Biochemist: The target's only tryptophan lies in the site this nanobody covers. The protein is a MalT-like TPR region domain-containing protein from Hungatella hathewayi, possibly just one domain of it.

Target: MSLSNRLIQQYQNSMTTNHSVFREVLKMTEECLTLAEHEFEKKGAVYMSLGNLYVTVEDWKKALEYFKLAKKQFTISNSRYLESAEMAIGIYENY

Starting nanobody: DVQLQASGGGSVQAGGSLRLSCVASQNILNFLFMGWYRQVPGSQRERVALIGRGRIEYAGSVEGRFTISRDNAKNSIYLQMNNLKPEDSAVYYCRADRLAAYWGQGTQVTVSS

Computed backbone of the complex, before any changes:
């Protein structure tokens, strides 16, 4: 999770449009999802990272899908991150 | 690990203008969104404006008078507040979200009639 978030930040910081870098970061982030399968708050956080990654490449539909999945996990876990998921949904839902 | 420094508040007569600034300690491209909230004593913080990647939203009460903007090179967002009214008086807070919300200290805006 921490490594995946650092890779996302590096991709964002590079301001690159290199799709092979995007796919590598996406793959690493999706592997974190498998590892977080049984922990609702961790799974929600990985969904937030996936949403963030798709926001970076302006895939608003995919980003929104992942923010909604994150909200579901954070609702189940009564997570302190629920508000951030709700705000992300509100911002990106009209694309 | 994220520091947000808000500034630019002050006192102004109704109809006047102010420009708020918020500087982040990290690259603002790493946040899902940033924004401005305001709070009057005894009330909850109220959303004023949000800026995401490619999207801007305003509270209805400020739309047309306030403009949020972003300068990636300076790691900053701004709030240009025009045609200020006494009901705009509040402490204004900068917010940024990645997974959790990060909040600035706030800057006071006072609008006298």
């Amino acid at each position: 999770m921490s490594l995946s978030n650092r890779l996302i930040q590096q991709y964002q910081n590079s301001m690159t449009t290199n799709h092979s870098v995007f796919r590598e970061v996406l793959k690493m982030t999706e592997e974190c999802l498998t590892l977080a399968e049984h922990e609702f708050e961790k799974k929600g956080a990985v969904y937030m990272s996936l949403g963030n990654l798709y926001v970076t490449v302006e895939d608003w539909k995919k980003a929104l899908e992942y923010f909604k999945l994150a909200k579901k996990q954070f609702t189940i876990s009564n997570s302190r991150y629920l508000e951030s998921a709700e705000m992300a949904i509100g911002i990106y839902e009209n694309y | 690990d994220v520091q947000l420094q808000a500034s630019g508040g002050g006192s102004v007569q109704a109809g006047g203008s102010l420009r708020l600034s918020c500087v982040a300690s990290q690259n603002i491209l790493n946040f899902l969104f940033m924004g401005w909230y305001r709070q009057v004593p005894g009330s909850q913080r109220e959303r004023v404006a949000l800026i995401g990647r490619g999207r801007i939203e305003y509270a209805g009460s400020v739309e047309g008078r306030f403009t949020i903007s972003r300068d990636n090179a300076k790691n900053s967002i701004y709030l240009q507040m025009n045609n200020l009214k006494p009901e705009d008086s509040a402490v204004y807070y900068c917010r940024a979200d990645r997974l959790a919300a990060y909040w600035g200290q706030g800057t006071q805006v006072t609008v006298s009639s």

How are swaps judged?

Structural biologist: Nothing is measured in a lab; every structure and effect comes from a computed prediction. Each mutant is compared with the baseline, the best design so far. Swapped positions are the nanobody's, numbered sequentially, and the residues they touch are the target's.

Biochemist: Take L to I at position 50, G to R at position 54 and A to T at position 101. L50 lies against M87 and I91, G54's backbone bonds to Y95, and A101 grazes S84. Improvement or liability?

Structural biologist: A large predicted improvement, and all three carry forward. In CDR2, I50 keeps the same partners, while R54 adds packing against W60 and Y95. In CDR3, T101 hydrogen-bonds to S84. Longer reach and a new hydroxyl may both help, but neither is isolated.

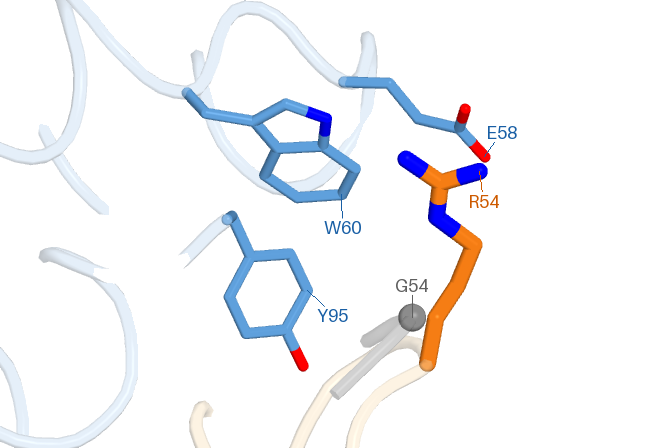
G to R at position 54 near E58, W60 and Y95, with the old side chain gray, the new one orange and target residues blue. Throughout, dashed lines are the polar contacts of just the one model drawn; the discussion ignores those that don't recur across predictions.

Biochemist: Try R to F at position 53. This CDR2 arginine touches V55, W60 and Y92, with backbone bonds to Y92 and Y95. Tighter or looser?

Structural biologist: Much looser, by prediction. F53 keeps V55 and Y92 but loses W60 and the Y95 bond. A rigid ring probably cannot follow arginine's path.

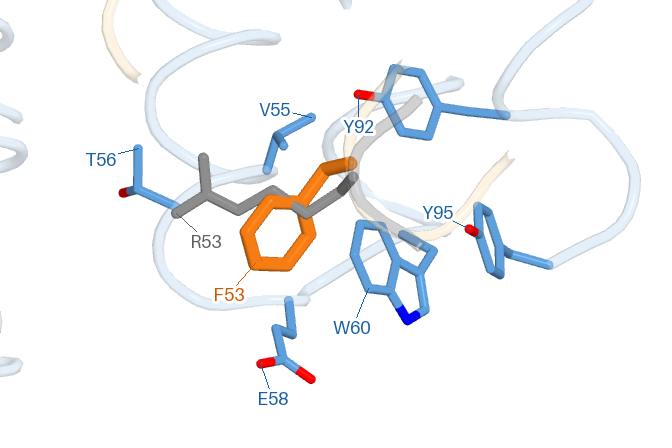
R to F at position 53, near V55, W60, Y92 and Y95.

Biochemist: Next, N to F at position 30, E to L at position 57 and L to F at position 99. N30 hydrogen-bonds to Q12 and N13, E57 brushes G90 and I91, and L99 contacts A45, M48, F74, Y81 and S84. Should I expect binding to change?

Structural biologist: Yes, for the better in the model, making this the baseline. F30 in CDR1 covers Q12, N13 and M15, L57 rests on G90 and I91, and F99 moves to N5, I8 and Q9. The nanobody's R53 also gains a salt bridge to E58. Burying more nonpolar surface may explain the shared gain.

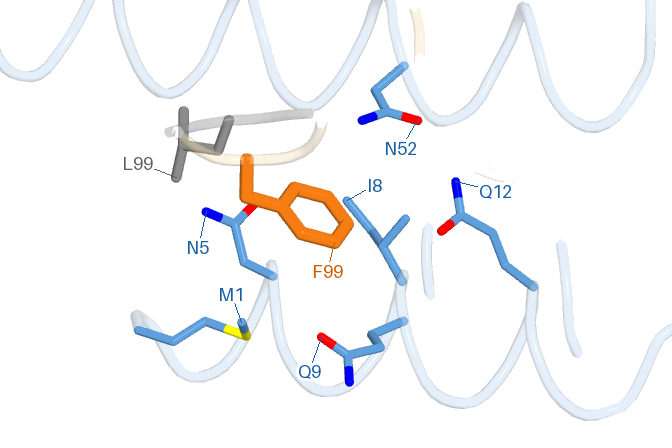
L to F at position 99 near N5, I8 and Q9, with the old binder laid onto the new pose.

Biochemist: How is binding affected by F to L at position 30, R to L at position 95 and D to Y at position 97? F30 covers Q12, N13 and M15; in CDR3, R95 pairs with E83, and both R95 and D97 bond to S84.

Structural biologist: Very negatively, the model says, and it finds no reliable docking arrangement. Dismantling that polar network is a plausible cause, though F30 changes too.

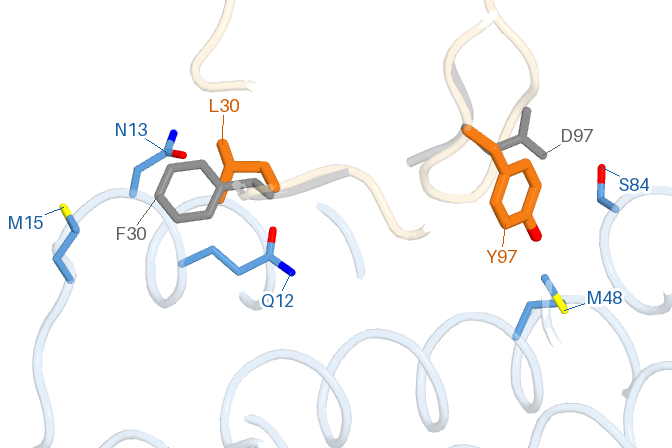
F to L at position 30 and D to Y at position 97, overlaid on the earlier pose near Q12, N13, M15 and S84.

Biochemist: What about R to F at position 53 on this baseline, where arginine pairs with E58 and touches W60 and Y92? Help or liability?

Structural biologist: A large predicted liability. The nanobody shifts, with F53 against V55 and W60, and its Y37 loses a hydrogen bond to E83. Its R54 picks up E58, apparently without compensating. Arginine's length and charge seem to suit position 53 better.

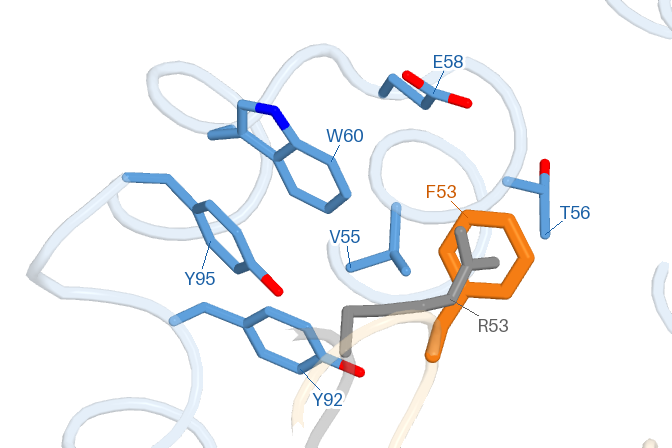
R to F at position 53, near V55, E58, W60 and Y92.

Biochemist: Now L to I at position 29, a CDR1 residue that only skims M15. Tighter or looser?

Structural biologist: Predicted tighter, so I29 joins the baseline. It still only skims M15, so its own contacts don't explain the gain. The nanobody's L32 now packs against Y92, and its R47 against M87, hinting at an indirect effect.

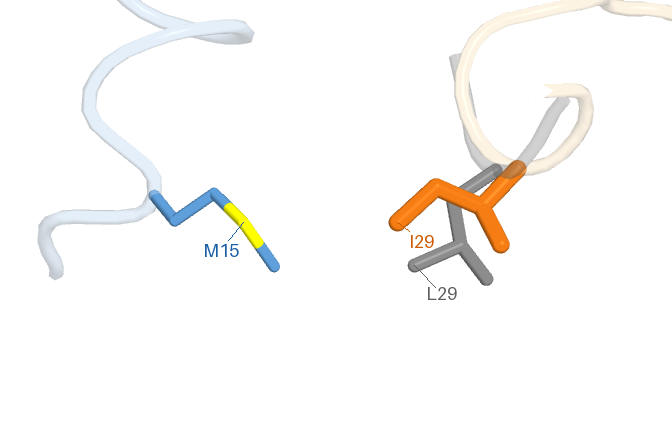
L to I at position 29, beside M15.

Biochemist: Consider L to S at position 57, R to H at position 95 and F to Y at position 99. L57 rests on G90 and I91, R95 holds E83 and S84, and F99 meets N5, I8 and Q9. Does binding stay intact?

Structural biologist: It is expected to worsen sharply, with no dependable pose. Serine offers little nonpolar surface, and histidine is shorter than arginine and mostly uncharged; either could matter.

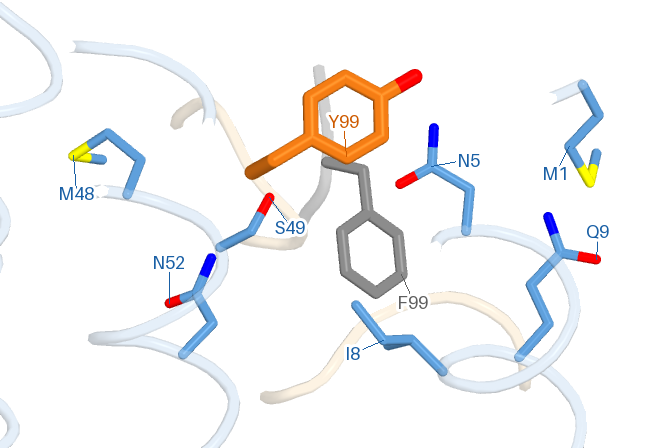
F to Y at position 99, near N5, I8 and Q9.

Biochemist: What follows from F to Y at position 30, R to K at position 54 and R to K at position 55? F30 covers Q12, N13 and M15, R54 leans on Y95, and R55 touches I91 and Y95 while pairing with E93.

Structural biologist: Predicted binding falls, so the baseline stands. Y30 loses M15, K54 trades packing on Y95 for a backbone bond, and K55 bonds to the target's backbone but loses the salt bridge. Keeping the charge and the ring seems insufficient here.

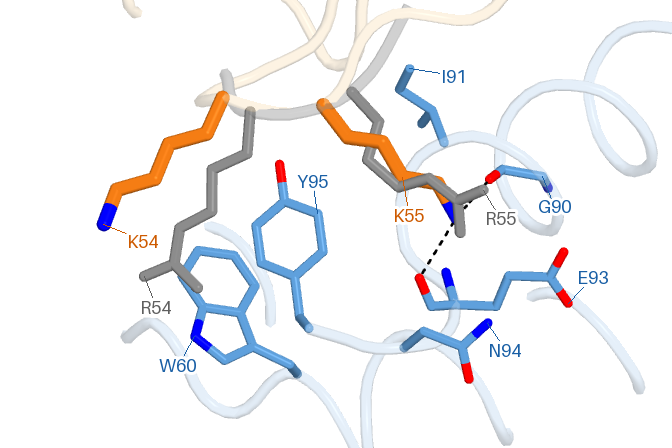
R to K at positions 54 and 55, near I91, E93 and Y95.

Biochemist: Then F to V at position 33, R to I at position 55 and D to N at position 97. F33 in CDR1 covers M87, A88 and I91, R55 pairs with E93, and D97 bonds to S84. Benefit or liability?

Structural biologist: A severe liability in the prediction, which cannot place the nanobody with confidence. Reduced hydrophobic cover and two lost charges are all suspects.

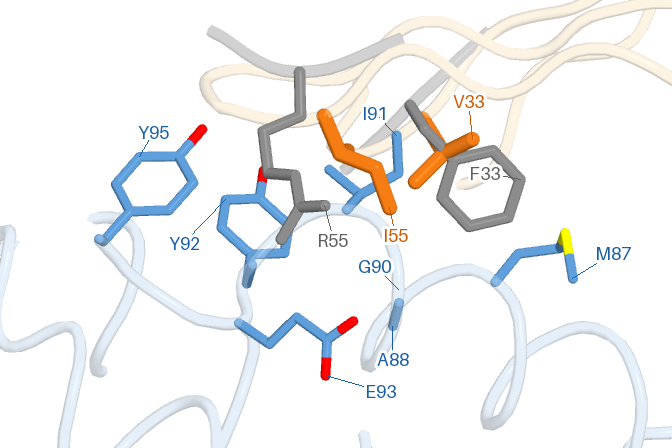
F to V at position 33 and R to I at position 55, overlaid on the earlier pose near M87, I91 and E93.

Biochemist: Take I to L at position 50, R to S at position 53 and D to G at position 97. The originals touch M87 and I91, W60, and S84, respectively. Tighter or looser?

Structural biologist: Computed as far looser, without a trustworthy pose. Serine probably cannot reach W60, and glycine has no side chain for S84, but the effects can't be separated.

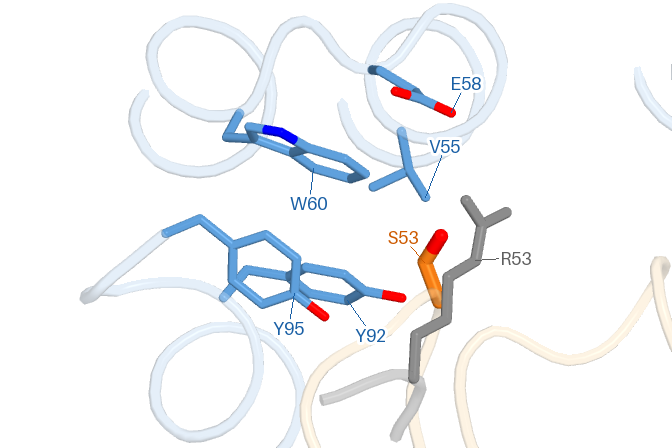
R to S at position 53, near E58, W60 and Y92.

Biochemist: Should I expect F to I at position 30 alone, replacing the ring over Q12, N13 and M15, to change binding?

Structural biologist: Yes, much for the worse in the model. I30 makes only glancing contact with Q12, N13 and N52, and the nanobody's L32 loses Y92. A broad, flat ring probably covers this surface better than a branched chain.

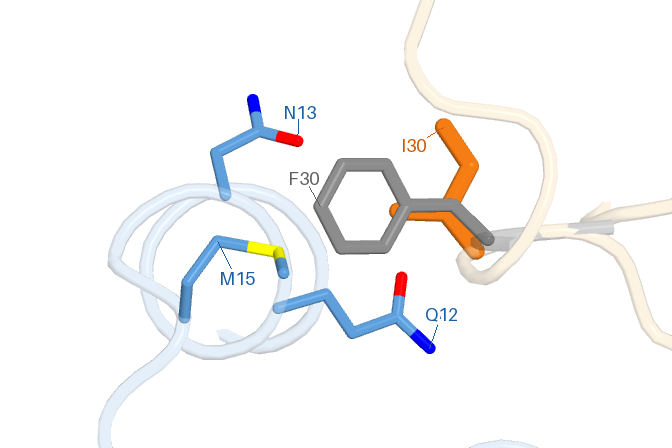
F to I at position 30, near Q12, N13 and M15.

Biochemist: How is binding affected by restoring starting residues: F to N at position 30, R to G at position 54 and F to L at position 99? These now touch Q12, N13 and M15; Y95; and N5, I8 and Q9.

Structural biologist: The predicted effect is strongly negative. N30 regains its hydrogen bonds and L99 returns to the patch around M48, while G54 hardly reaches Y95. The nanobody also loses packing on Y92 and A88, which those recovered contacts seemingly cannot offset.

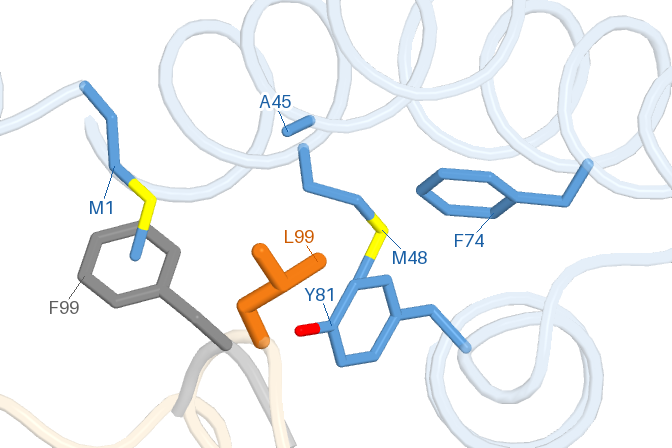
F to L at position 99 near A45, M48, F74 and Y81, with the old binder laid onto the new pose.

Biochemist: Try L to S at position 57, R to K at position 95 and F to H at position 99, at the contacts with G90 and I91, E83 and S84, and N5, I8 and Q9. Improvement or liability?

Structural biologist: A major predicted liability, with no convincing complex. Lysine keeps the charge but may not bridge E83 and S84 as arginine does. With S57 and H99 present, that remains a guess.

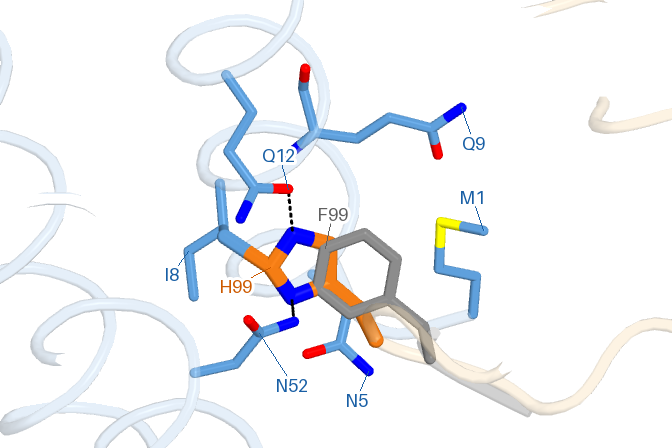
F to H at position 99, near N5, I8 and Q9.

Biochemist: And F to I at position 33 alone, where the ring spans M87, A88 and I91? Tighter or looser?

Structural biologist: Far looser, as modelled; this single swap leaves the pose uncertain. Isoleucine is hydrophobic too, so the ring's size and shape probably matter.

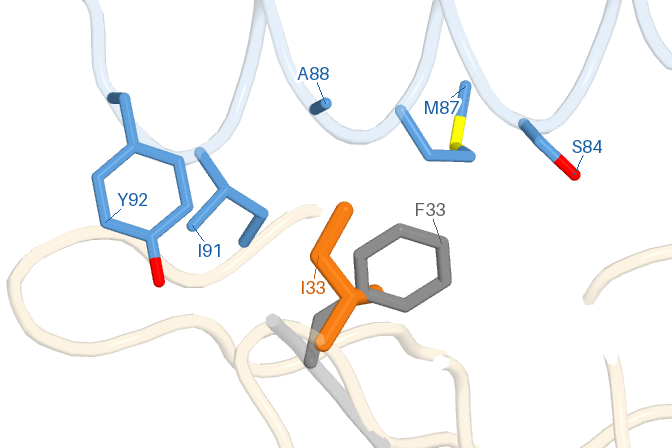
F to I at position 33, overlaid on the earlier pose near M87, A88 and I91.

Biochemist: Does F to Q at position 99, against N5, I8 and Q9, leave binding intact or change it?

Structural biologist: Predicted binding stays about the same, and the baseline keeps F99. Q99 loses I8 but still touches N5 and Q9, adding a hydrogen bond to Q9. This partly polar patch seems to accept either chemistry.

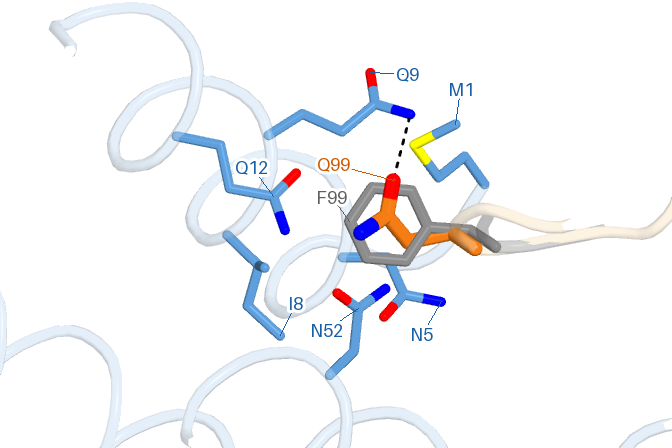
F to Q at position 99, near N5, I8 and Q9.

Biochemist: What is the effect of L to E at position 32, I to H at position 51 and R to V at position 98? L32 nestles among N52, V55, F67 and Y92, I51 grazes I91, and R98 bonds to Q12, N13 and N52.

Structural biologist: Strongly negative by prediction, with no credible docking. Glutamate would put charge in a largely hydrophobic pocket, and valine's side chain cannot hydrogen-bond. Either might be responsible.

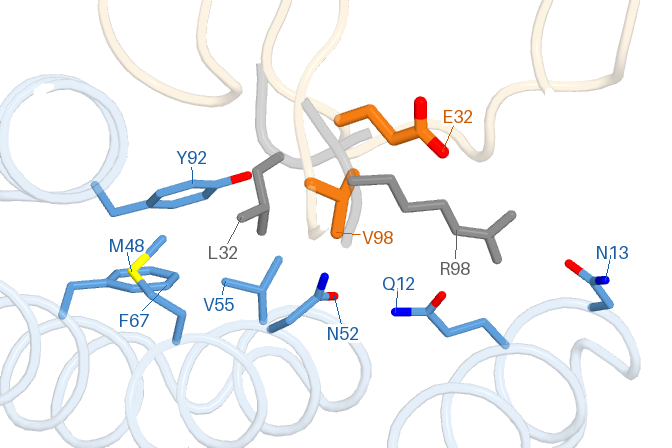
L to E at position 32 and R to V at position 98, overlaid on the earlier pose near Q12, N13, F67 and Y92.

Biochemist: Consider F to L at position 33, I to V at position 50 and G to L at position 52. F33 and I50 share M87 and I91, which G52 approaches only at I91. Help or liability?

Structural biologist: A large computed liability, with no settled pose. Two side chains shrink while L52 may crowd its neighbors, though none is tested alone.

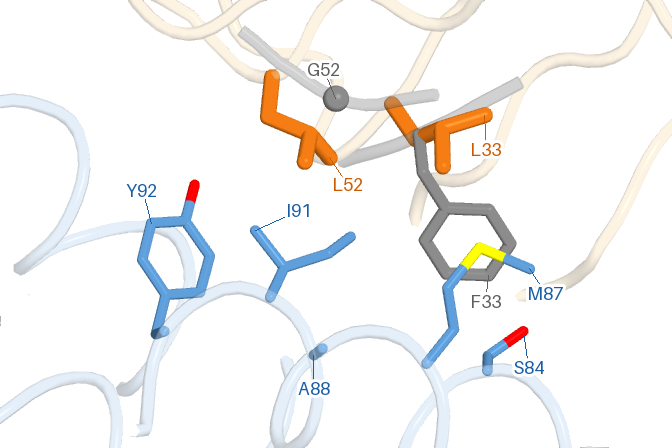
F to L at position 33 and G to L at position 52, near M87, A88 and I91.

Biochemist: Which design is best overall, and what does this target want?

Structural biologist: The baseline that gained I29, with a confident modelled interface and predicted binding far better than the start: DVQLQASGGGSVQAGGSLRLSCVASQNIIFFLFMGWYRQVPGSQRERVAIIGRRRILYAGSVEGRFTISRDNAKNSIYLQMNNLKPEDSAVYYCRADRFATYWGQGTQVTVSS

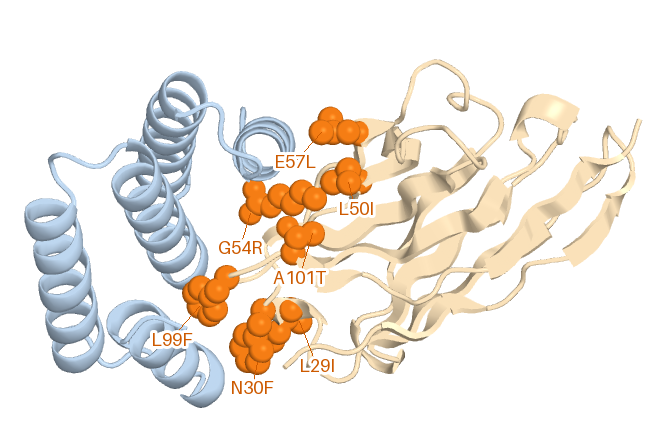
The final complex, target pale blue and nanobody pale orange, with side chains that differ from the start as orange spheres.

The predictions favor phenylalanine at nanobody positions 30 and 33, over the target's Q12 to M15 patch and its M87 and I91, and arginine at 53 beside W60. Single swaps support those choices and isoleucine at 29, while 99 accepts phenylalanine or glutamine.

Less certainly, from contacts and grouped swaps, they favor nonpolar L32, I50 and L57 against the target's Y92 and I91; R54 and R55 by its Y95 and E93; R95, D97 and T101 around its E83 and S84; and R98 at its Q12 and N13. They argue against shrinking the rings at 30 and 33, putting phenylalanine at 53, charging position 32 or stripping CDR3's polar network.